Scientist: The target is a MarR family transcriptional regulator from Paenibacillus: MHEEGTTTERLMRAFKLFNKAEWHRRSIEGHKPSELHVMMVLIRSMKREKQGLMVSEISNMLHVTSPTITQLIKGMESKGLVTRNADPEDRRVIRIALTDKGIAVTKKAKAVMTEYFNGLIEYLGEEDSEKLAGLLTKVHTYFQDNPPIPWREIEKRTSGDDHE

The starting minibinder is: METFEEILERAKSPNELLFMLEDHPDLDEEFKPTVSFMLGVMFFFGDEISPSLREYFFLQFARIAADDPELRRKFEAFSEAYERLSQ

Structure prediction before any mutation:
């Protein structure tokens, strides 16, 4: 048997090695990924000319409960990343908006990741990088359309076939 | 303050589980960067991790925990809760 194994085994091993490199990153310097998630949602709302989002809207978009979002917002407010503003049409409604610092932090975080990928593209070459991006997109689509079959279901199918 | 185990039972989604654990004091220092990295990957490349990519991340966590039974137990509980919430 080959040390690398079948095509299936080699592909799985390649995914493992790729994620191992990302796995060993300890943190995103500066700010927590949860804060960046909230800031990205808020910056998108500003591009659509919204004046910020209610906690309930952030909660729904991130699939995180409102109490958890509220606690995160408190920390972000103390860091100067967001502000709470009364809705101009209903003063009982509070909307969360990015500060200039919050916008800058979000843009810097995206720039850091872009620079990391530019280094990878320089290493692989543009042609191979484009092929890789296309293949990863296909892989993502495949796994979204074809979720894993639970092991118990596989076992039932093989056992049922044997008892004809 | 909620314990690690209480968070695993109370979280209502995979994202909430990661948000609640990110800076939790009961989370082992070897495990914290992994939670933060998963959130970071989701931020830049998608809002949800596909089931197949999730299995790969869990295999990597299991390797980190291979020689530490208490860390292994926490990882197995985390992966089980994450899987349950993903259904």
């Amino acid at each position: 048997m080959h040390e690398e194994g079948t095509t299936t085994e080699r592909l799985m091993r390649a995914f493992k090695l790729f994620n191992k490199a990302e796995w060993h990153r300890r943190s995103i310097e500066g700010h927590k990924p949860s804060e960046l998630h909230v800031m990205m949602v808020l910056i998108r709302s500003m591009k659509r000319e919204k004046q910020g989002l209610m906690v309930s809207e952030i909660s729904n978009m991130l699939h995180v409960t409102s109490p958890t979002i509220t606690q995160l917002i408190k920390g972000m407010e103390s860091k100067g990343l967001v502000t709470r503003n009364a809705d101009p049409e209903d003063r009982r409604v509070i909307r969360i908006a990015l500060t200039d610092k919050g916008i800058a932090v979000t843009k810097k975080a995206k720039a850091v990741m872009t620079e990391y990928f530019n280094g990878l593209i320089e290493y692989l070459g543009e042609e191979d990088s484009e092929k890789l991006a296309g293949l990863l997109t296909k892989v993502h689509t495949y796994f979204q359309d074809n979720p894993p079959i639970p092991w118990r279901e596989i076992e039932k199918r093989t056992s049922g076939d044997d008892h004809e | 303050m909620e314990t690690f185990e209480e968070i695993l039972e109370r979280a209502k989604s995979p994202n909430e589980l990661l948000f609640m654990l990110e800076d939790h004091p009961d989370l082992d220092e070897e495990f914290k960067p992994t939670v933060s990295f998963m959130l970071g990957v989701m931020f830049f490349f998608g809002d949800e991790i596909s089931p197949s990519l999730r299995e790969y991340f869990f295999l990597q966590f299991a390797r980190i925990a291979a020689d530490d039974p208490e860390l292994r137990r926490k990882f197995e509980a985390f992966s089980e809760a994450y899987e349950r919430l993903s259904q």

Colleague: Every structure and outcome here reflects how a prediction model sees the interface, and none is a laboratory measurement.

Scientist: What happens with Y56→R and F61→L, both in the binder's fourth helix?

Colleague: That variant ranks lower, so the starting design remains the baseline. Binder Y56 lies against target F15 and N19 and hydrogen bonds to the backbone of target F15 and K16, while F61 has no consistent partner. The model cannot place the variant reliably, and neither mutation can be blamed separately.

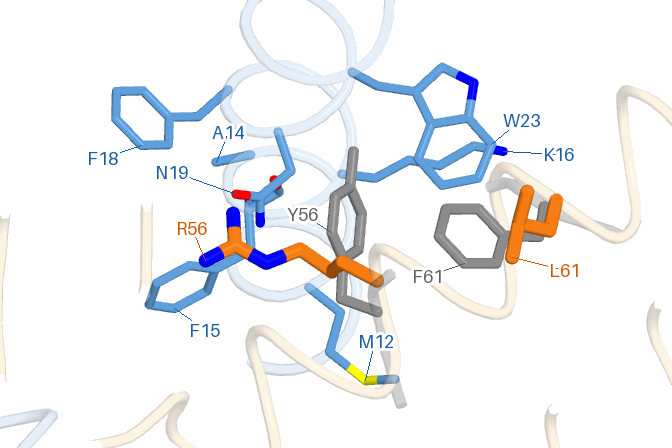
Y56→R and F61→L overlaid on the earlier pose near target F15, K16 and N19, with old side chains gray, new ones orange and target residues blue. Only one of the repeated predictions is pictured each time, with dashes for its possible hydrogen bonds; a bond that most other predictions lack is treated as absent in the text.

Scientist: How about F37→Q in the third helix, with F43→P in the loop after it?

Colleague: This pair is predicted to bind better and becomes the baseline. Binder F37 only grazes target W23, whereas Q37 rests against target H24 and R25. Proline keeps position 43's contacts with target L36 and H37 but gives up M40. The binder shifts, bringing its M42, F44 and F45 onto target H37, M40 and W23, respectively, although its D23 loses a salt bridge to target K32.

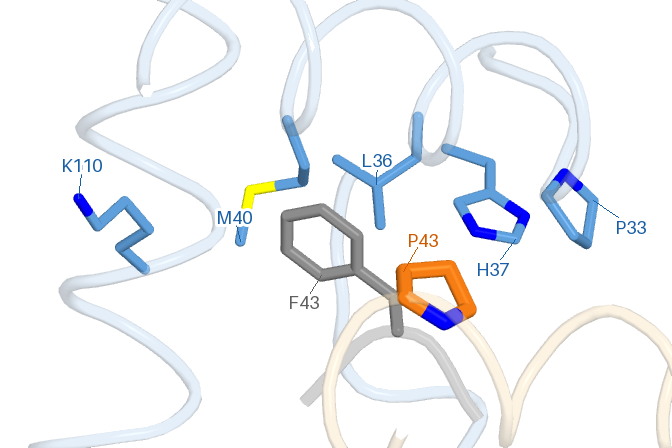
F43→P beside target L36, H37 and M40.

Scientist: And P43→Y on its own?

Colleague: It is expected to be a weaker binder, so proline stays. Tyrosine touches target L36 and H37 as proline does, reaches M40 too, and adds a hydrogen bond from its backbone to H37. The binder's D23 salt bridge returns, but its F44 loses target M40 and its Y56 loses a hydrogen bond to target N19. A ring at 43 may compete with its neighbor for the same surface.

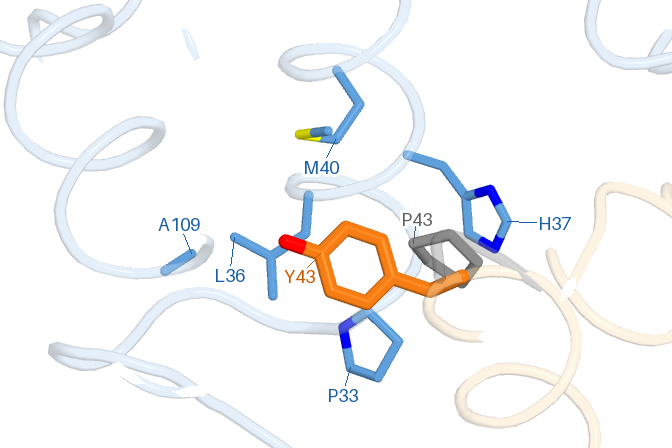
P43→Y with target L36, H37 and M40.

Scientist: What does L39→R do in the third helix?

Colleague: It is predicted to diminish binding sharply and is dropped. Binder L39 sits against target P33, a natural match between nonpolar side chains. With arginine, no dependable arrangement emerges. A plausible reading is that a long, charged group fits this spot poorly.

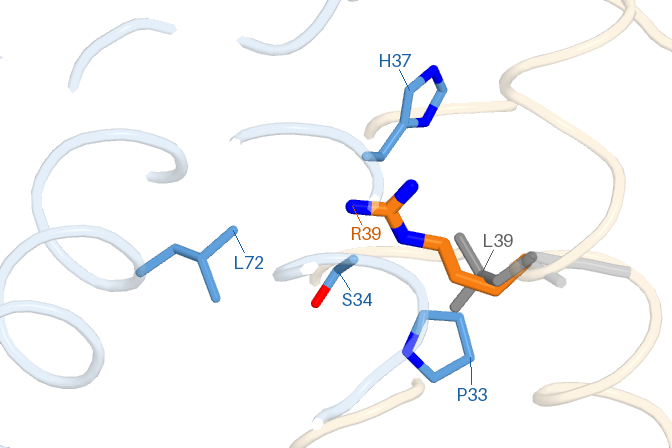
L39→R overlaid on the earlier pose, near target P33, S34 and H37.

Scientist: What about L59→E in the fourth helix?

Colleague: That ranks higher and is carried forward. Leucine contacts target I154, while glutamate only brushes target R152. The binder repositions: its S13 meets target H63, its D23 pairs with target K32, and its L39 backbone hydrogen bonds to target H37. Some packing by binder E16 and P43 is lost. A negative charge may suit the nearby arginine, but no salt bridge appears there, so the benefit could be indirect.

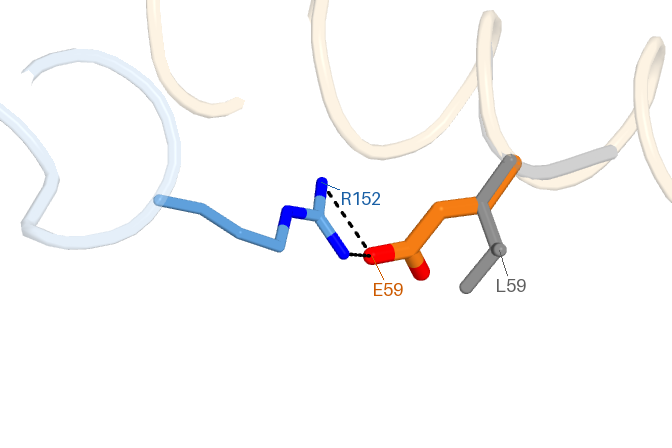
L59→E near target R152, with the old binder overlaid on the new pose.

Scientist: Suppose F19→L in the second helix comes with Y56→E.

Colleague: The variant is far less likely to bind, by the model, and the baseline holds. Binder F19 nestles among target S34, H37, L62, V64 and L72; leucine retains only S34. Position 56 makes just glancing contact around target N19 and K20, before and after. That suggests the underfilled pocket is the larger problem, though the mutations are not separated.

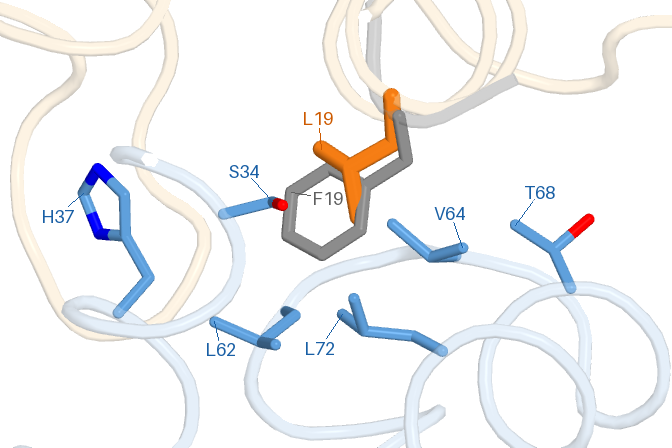
F19→L among target S34, H37, L62, V64 and L72.

Scientist: How does N15→R in the second helix fare alongside P43→F?

Colleague: It ranks far lower, so neither is kept. Arginine preserves the asparagine's hydrogen bond to the target L62 backbone, adds one to target H37, and leans on L62 and V64. Where proline skims target H37, phenylalanine contacts I28, L36, H37 and M40. However, the binder moves, its F19 losing target L62 and its F44 losing target L36 and H37. The larger residues may gain their contacts at the expense of more useful ones.

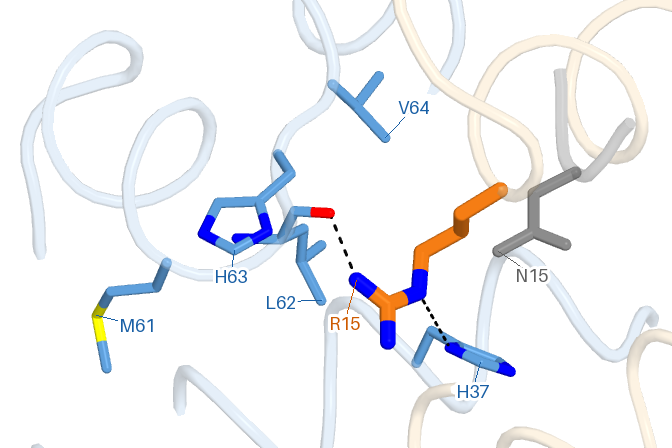
N15→R beside target H37, L62 and V64.

Scientist: And N15→E with the loop mutation F45→Y?

Colleague: A much weaker binder is expected, leaving the baseline unchanged. Glutamate loses the hydrogen bond to the target L62 backbone, and binder D23 loses its salt bridge. Tyrosine covers target M40, V41 and R44 just as phenylalanine does. Asparagine can donate a hydrogen bond to a backbone carbonyl and charged glutamate cannot, which may explain part of the drop.

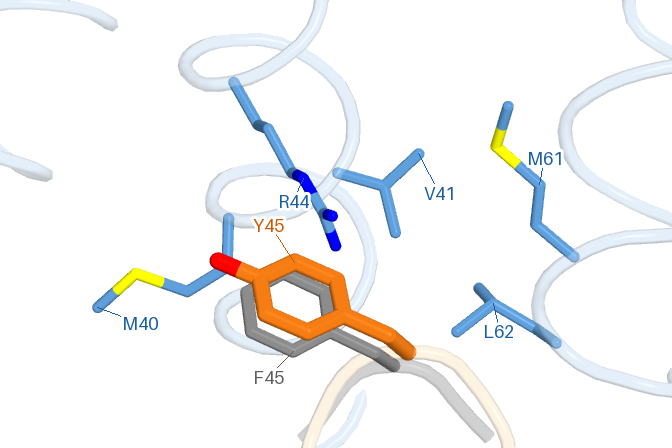
F45→Y against target M40, V41 and R44.

Scientist: What comes of M42→W and F44→S in that same loop?

Colleague: They are predicted to bind worse and are set aside. Binder F44 spans target L36, H37, M40 and M113, but serine hardly reaches H37. Tryptophan trades methionine's contact with target H37 for M113 and F117, plus a hydrogen bond between its backbone and that of target H24. Binder F45 also slides from target V41 and R44 to P33 and L36. The new packing apparently fails to make up for the old.

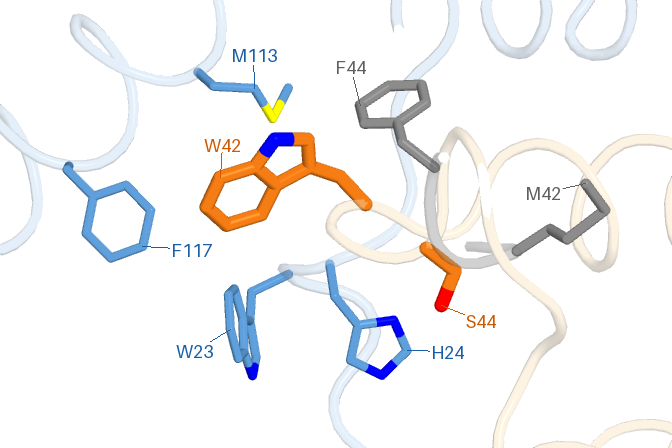
M42→W and F44→S near target W23, H24, M113 and F117, with the old binder overlaid on the new pose.

Scientist: What if M42→W is paired with D23→Q, in the loop after the second helix?

Colleague: That combination ranks far below the baseline, which stands. Glutamine touches target L72 in place of the salt bridge to K32. Here tryptophan stays on target H37, like methionine, but the binder shifts and its F44 leaves target L36, H37 and M40 for W23 and F117. Either the lost charge pair or the displaced loop could contribute.

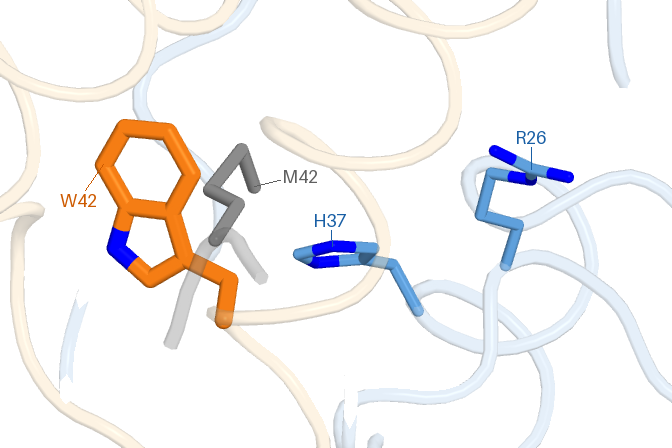
M42→W with target R26 and H37.

Scientist: How about E16→Q in the second helix and G40→M in the third?

Colleague: By the model, this variant is less likely to bind, and it is not retained. Glutamine keeps the packing on target V64 and T65 and the hydrogen bonds to the T65 and T68 side chains, but loses the one to the T65 backbone. Methionine settles against target R26 and P33, which glycine scarcely meets, and binder D23 loses its salt bridge. Perhaps the extra packing cannot offset those polar losses.

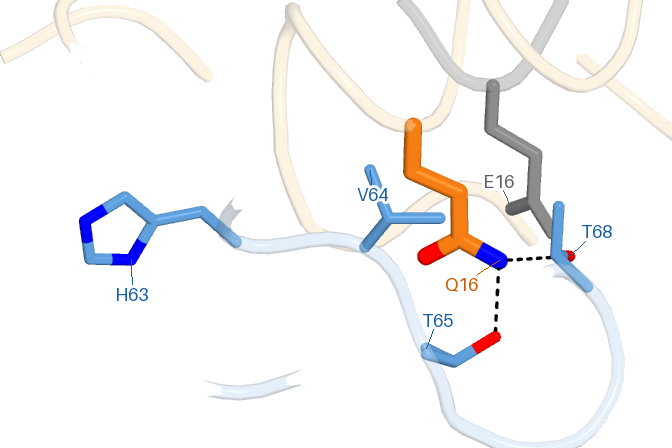
E16→Q beside target V64, T65 and T68.

Scientist: Where do D23→W and M42→L land?

Colleague: They rank much lower, so both are discarded. Tryptophan lies against target K32, E35 and L72 and hydrogen bonds to S34, but cannot form aspartate's salt bridge. Leucine keeps methionine's contact with target H37. Elsewhere, binder S13 and F45 lose their packing on target H63 and M40. Bulk seems a poor substitute for charge at 23, although the leucine may share responsibility.

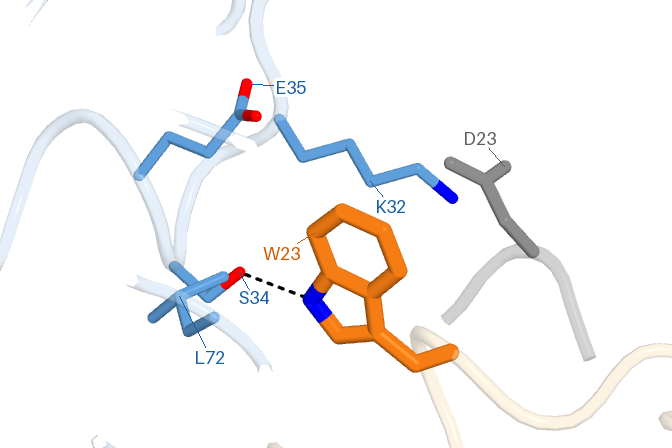
D23→W among target K32, S34, E35 and L72.

Scientist: And M20→W in the second helix, together with F45→Y?

Colleague: The pair is predicted to diminish binding, and the baseline stays. Tryptophan packs against and hydrogen bonds to target T68, which methionine only grazes. Tyrosine again keeps target M40, V41 and R44, and the binder's G40 backbone gains a hydrogen bond to target R26. These contacts do not explain the result.

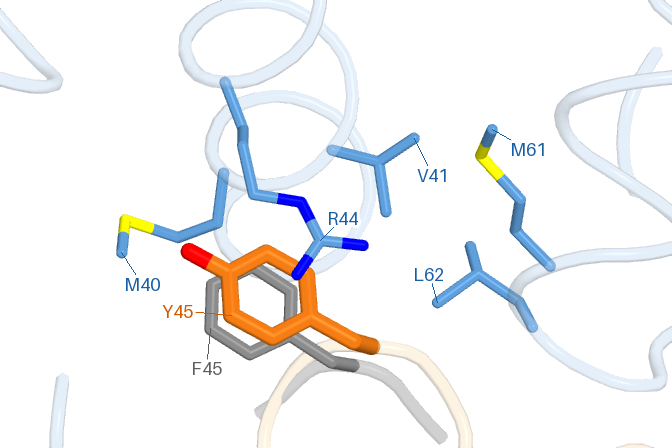
F45→Y near target M40, V41, R44 and M61.

Scientist: What about N15→D with E22→N, just past the second helix?

Colleague: It is expected to be a far weaker binder and goes no further. In the baseline, binder N15 bonds to the target L62 backbone, while binder E22 touches target K32 and hydrogen bonds to both the backbone and side chain of S34. The variant has no trustworthy placement, so disruption of these polar anchors is only an inference.

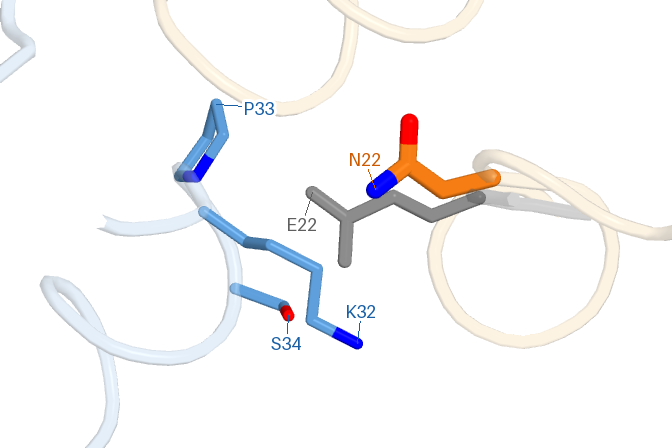
E22→N overlaid on the earlier pose, beside target K32, P33 and S34.

Scientist: What follows from S52→F in the fourth helix and S79→I in the fifth?

Colleague: Together they are predicted to boost binding, and both join the baseline. Neither serine has a persistent target contact. Phenylalanine now meets target F15 and F143, while isoleucine lightly touches target W151. Binder E55 and F58 also gain target P148 and W151, and binder R72 forms a salt bridge with target E155. Clustering aromatic rings is a plausible benefit, but neither mutation is assessed alone.

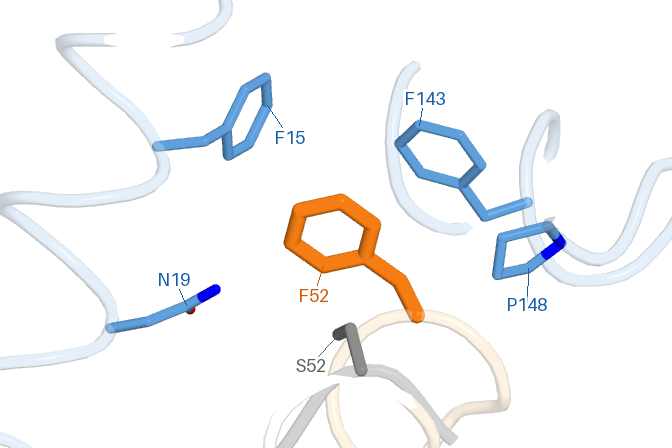
S52→F with target F15, N19, F143 and P148.

Scientist: And F19→R combined with F52→Y?

Colleague: That is predicted to bind far worse, so both phenylalanines stay. Binder F19 occupies the pocket around target L62, V64 and L72, and binder F52 adjoins target F15 and F143. The model finds no convincing position for the variant. Burying a charge at 19 is probably costly, though the added hydroxyl at 52 could also matter.

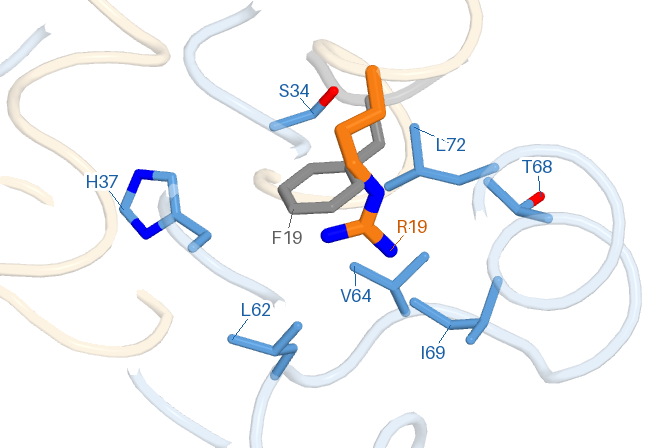
F19→R overlaid on the earlier pose, among target S34, H37, L62, V64 and L72.

Scientist: Which design is best overall?

Colleague: The one carrying F37→Q, F43→P, S52→F, L59→E and S79→I ranks far higher than the start and has a confidently predicted interface. Its sequence is: METFEEILERAKSPNELLFMLEDHPDLDEEFKPTVSQMLGVMPFFGDEISPFLREYFFEQFARIAADDPELRRKFEAFIEAYERLSQ

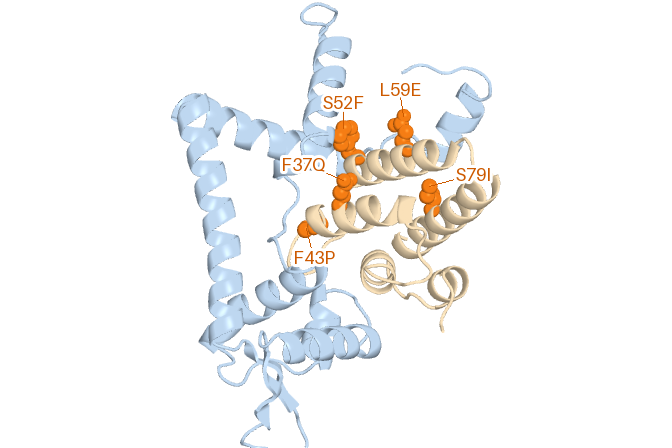
The whole final complex, with the target pale blue, the binder pale orange and side chains that differ from the start as orange spheres.

Scientist: So what does this target want from a binder?

Colleague: The predictions favor phenylalanine at binder position 19, filling the pocket lined by target L62, V64 and L72. Around it they favor polar partners: asparagine at 15 for the target L62 backbone, glutamate at 16 for target T65 and T68, glutamate at 22 for target S34, and aspartate at 23 for target K32.

They also favor nonpolar binder residues L39, M42, F44 and F45 along the target helix from P33 to R44, with compact proline at 43. At a second patch, binder F52 and F58 meet the target's aromatic F15, F143 and W151, while glutamate outranks leucine at binder position 59, near target R152.

The predictions argue most directly against arginine at 39 and tyrosine at 43. Paired mutations also suggest avoiding a smaller or charged residue at 19, changes to the polar anchors, and added bulk that pulls F44 off its patch.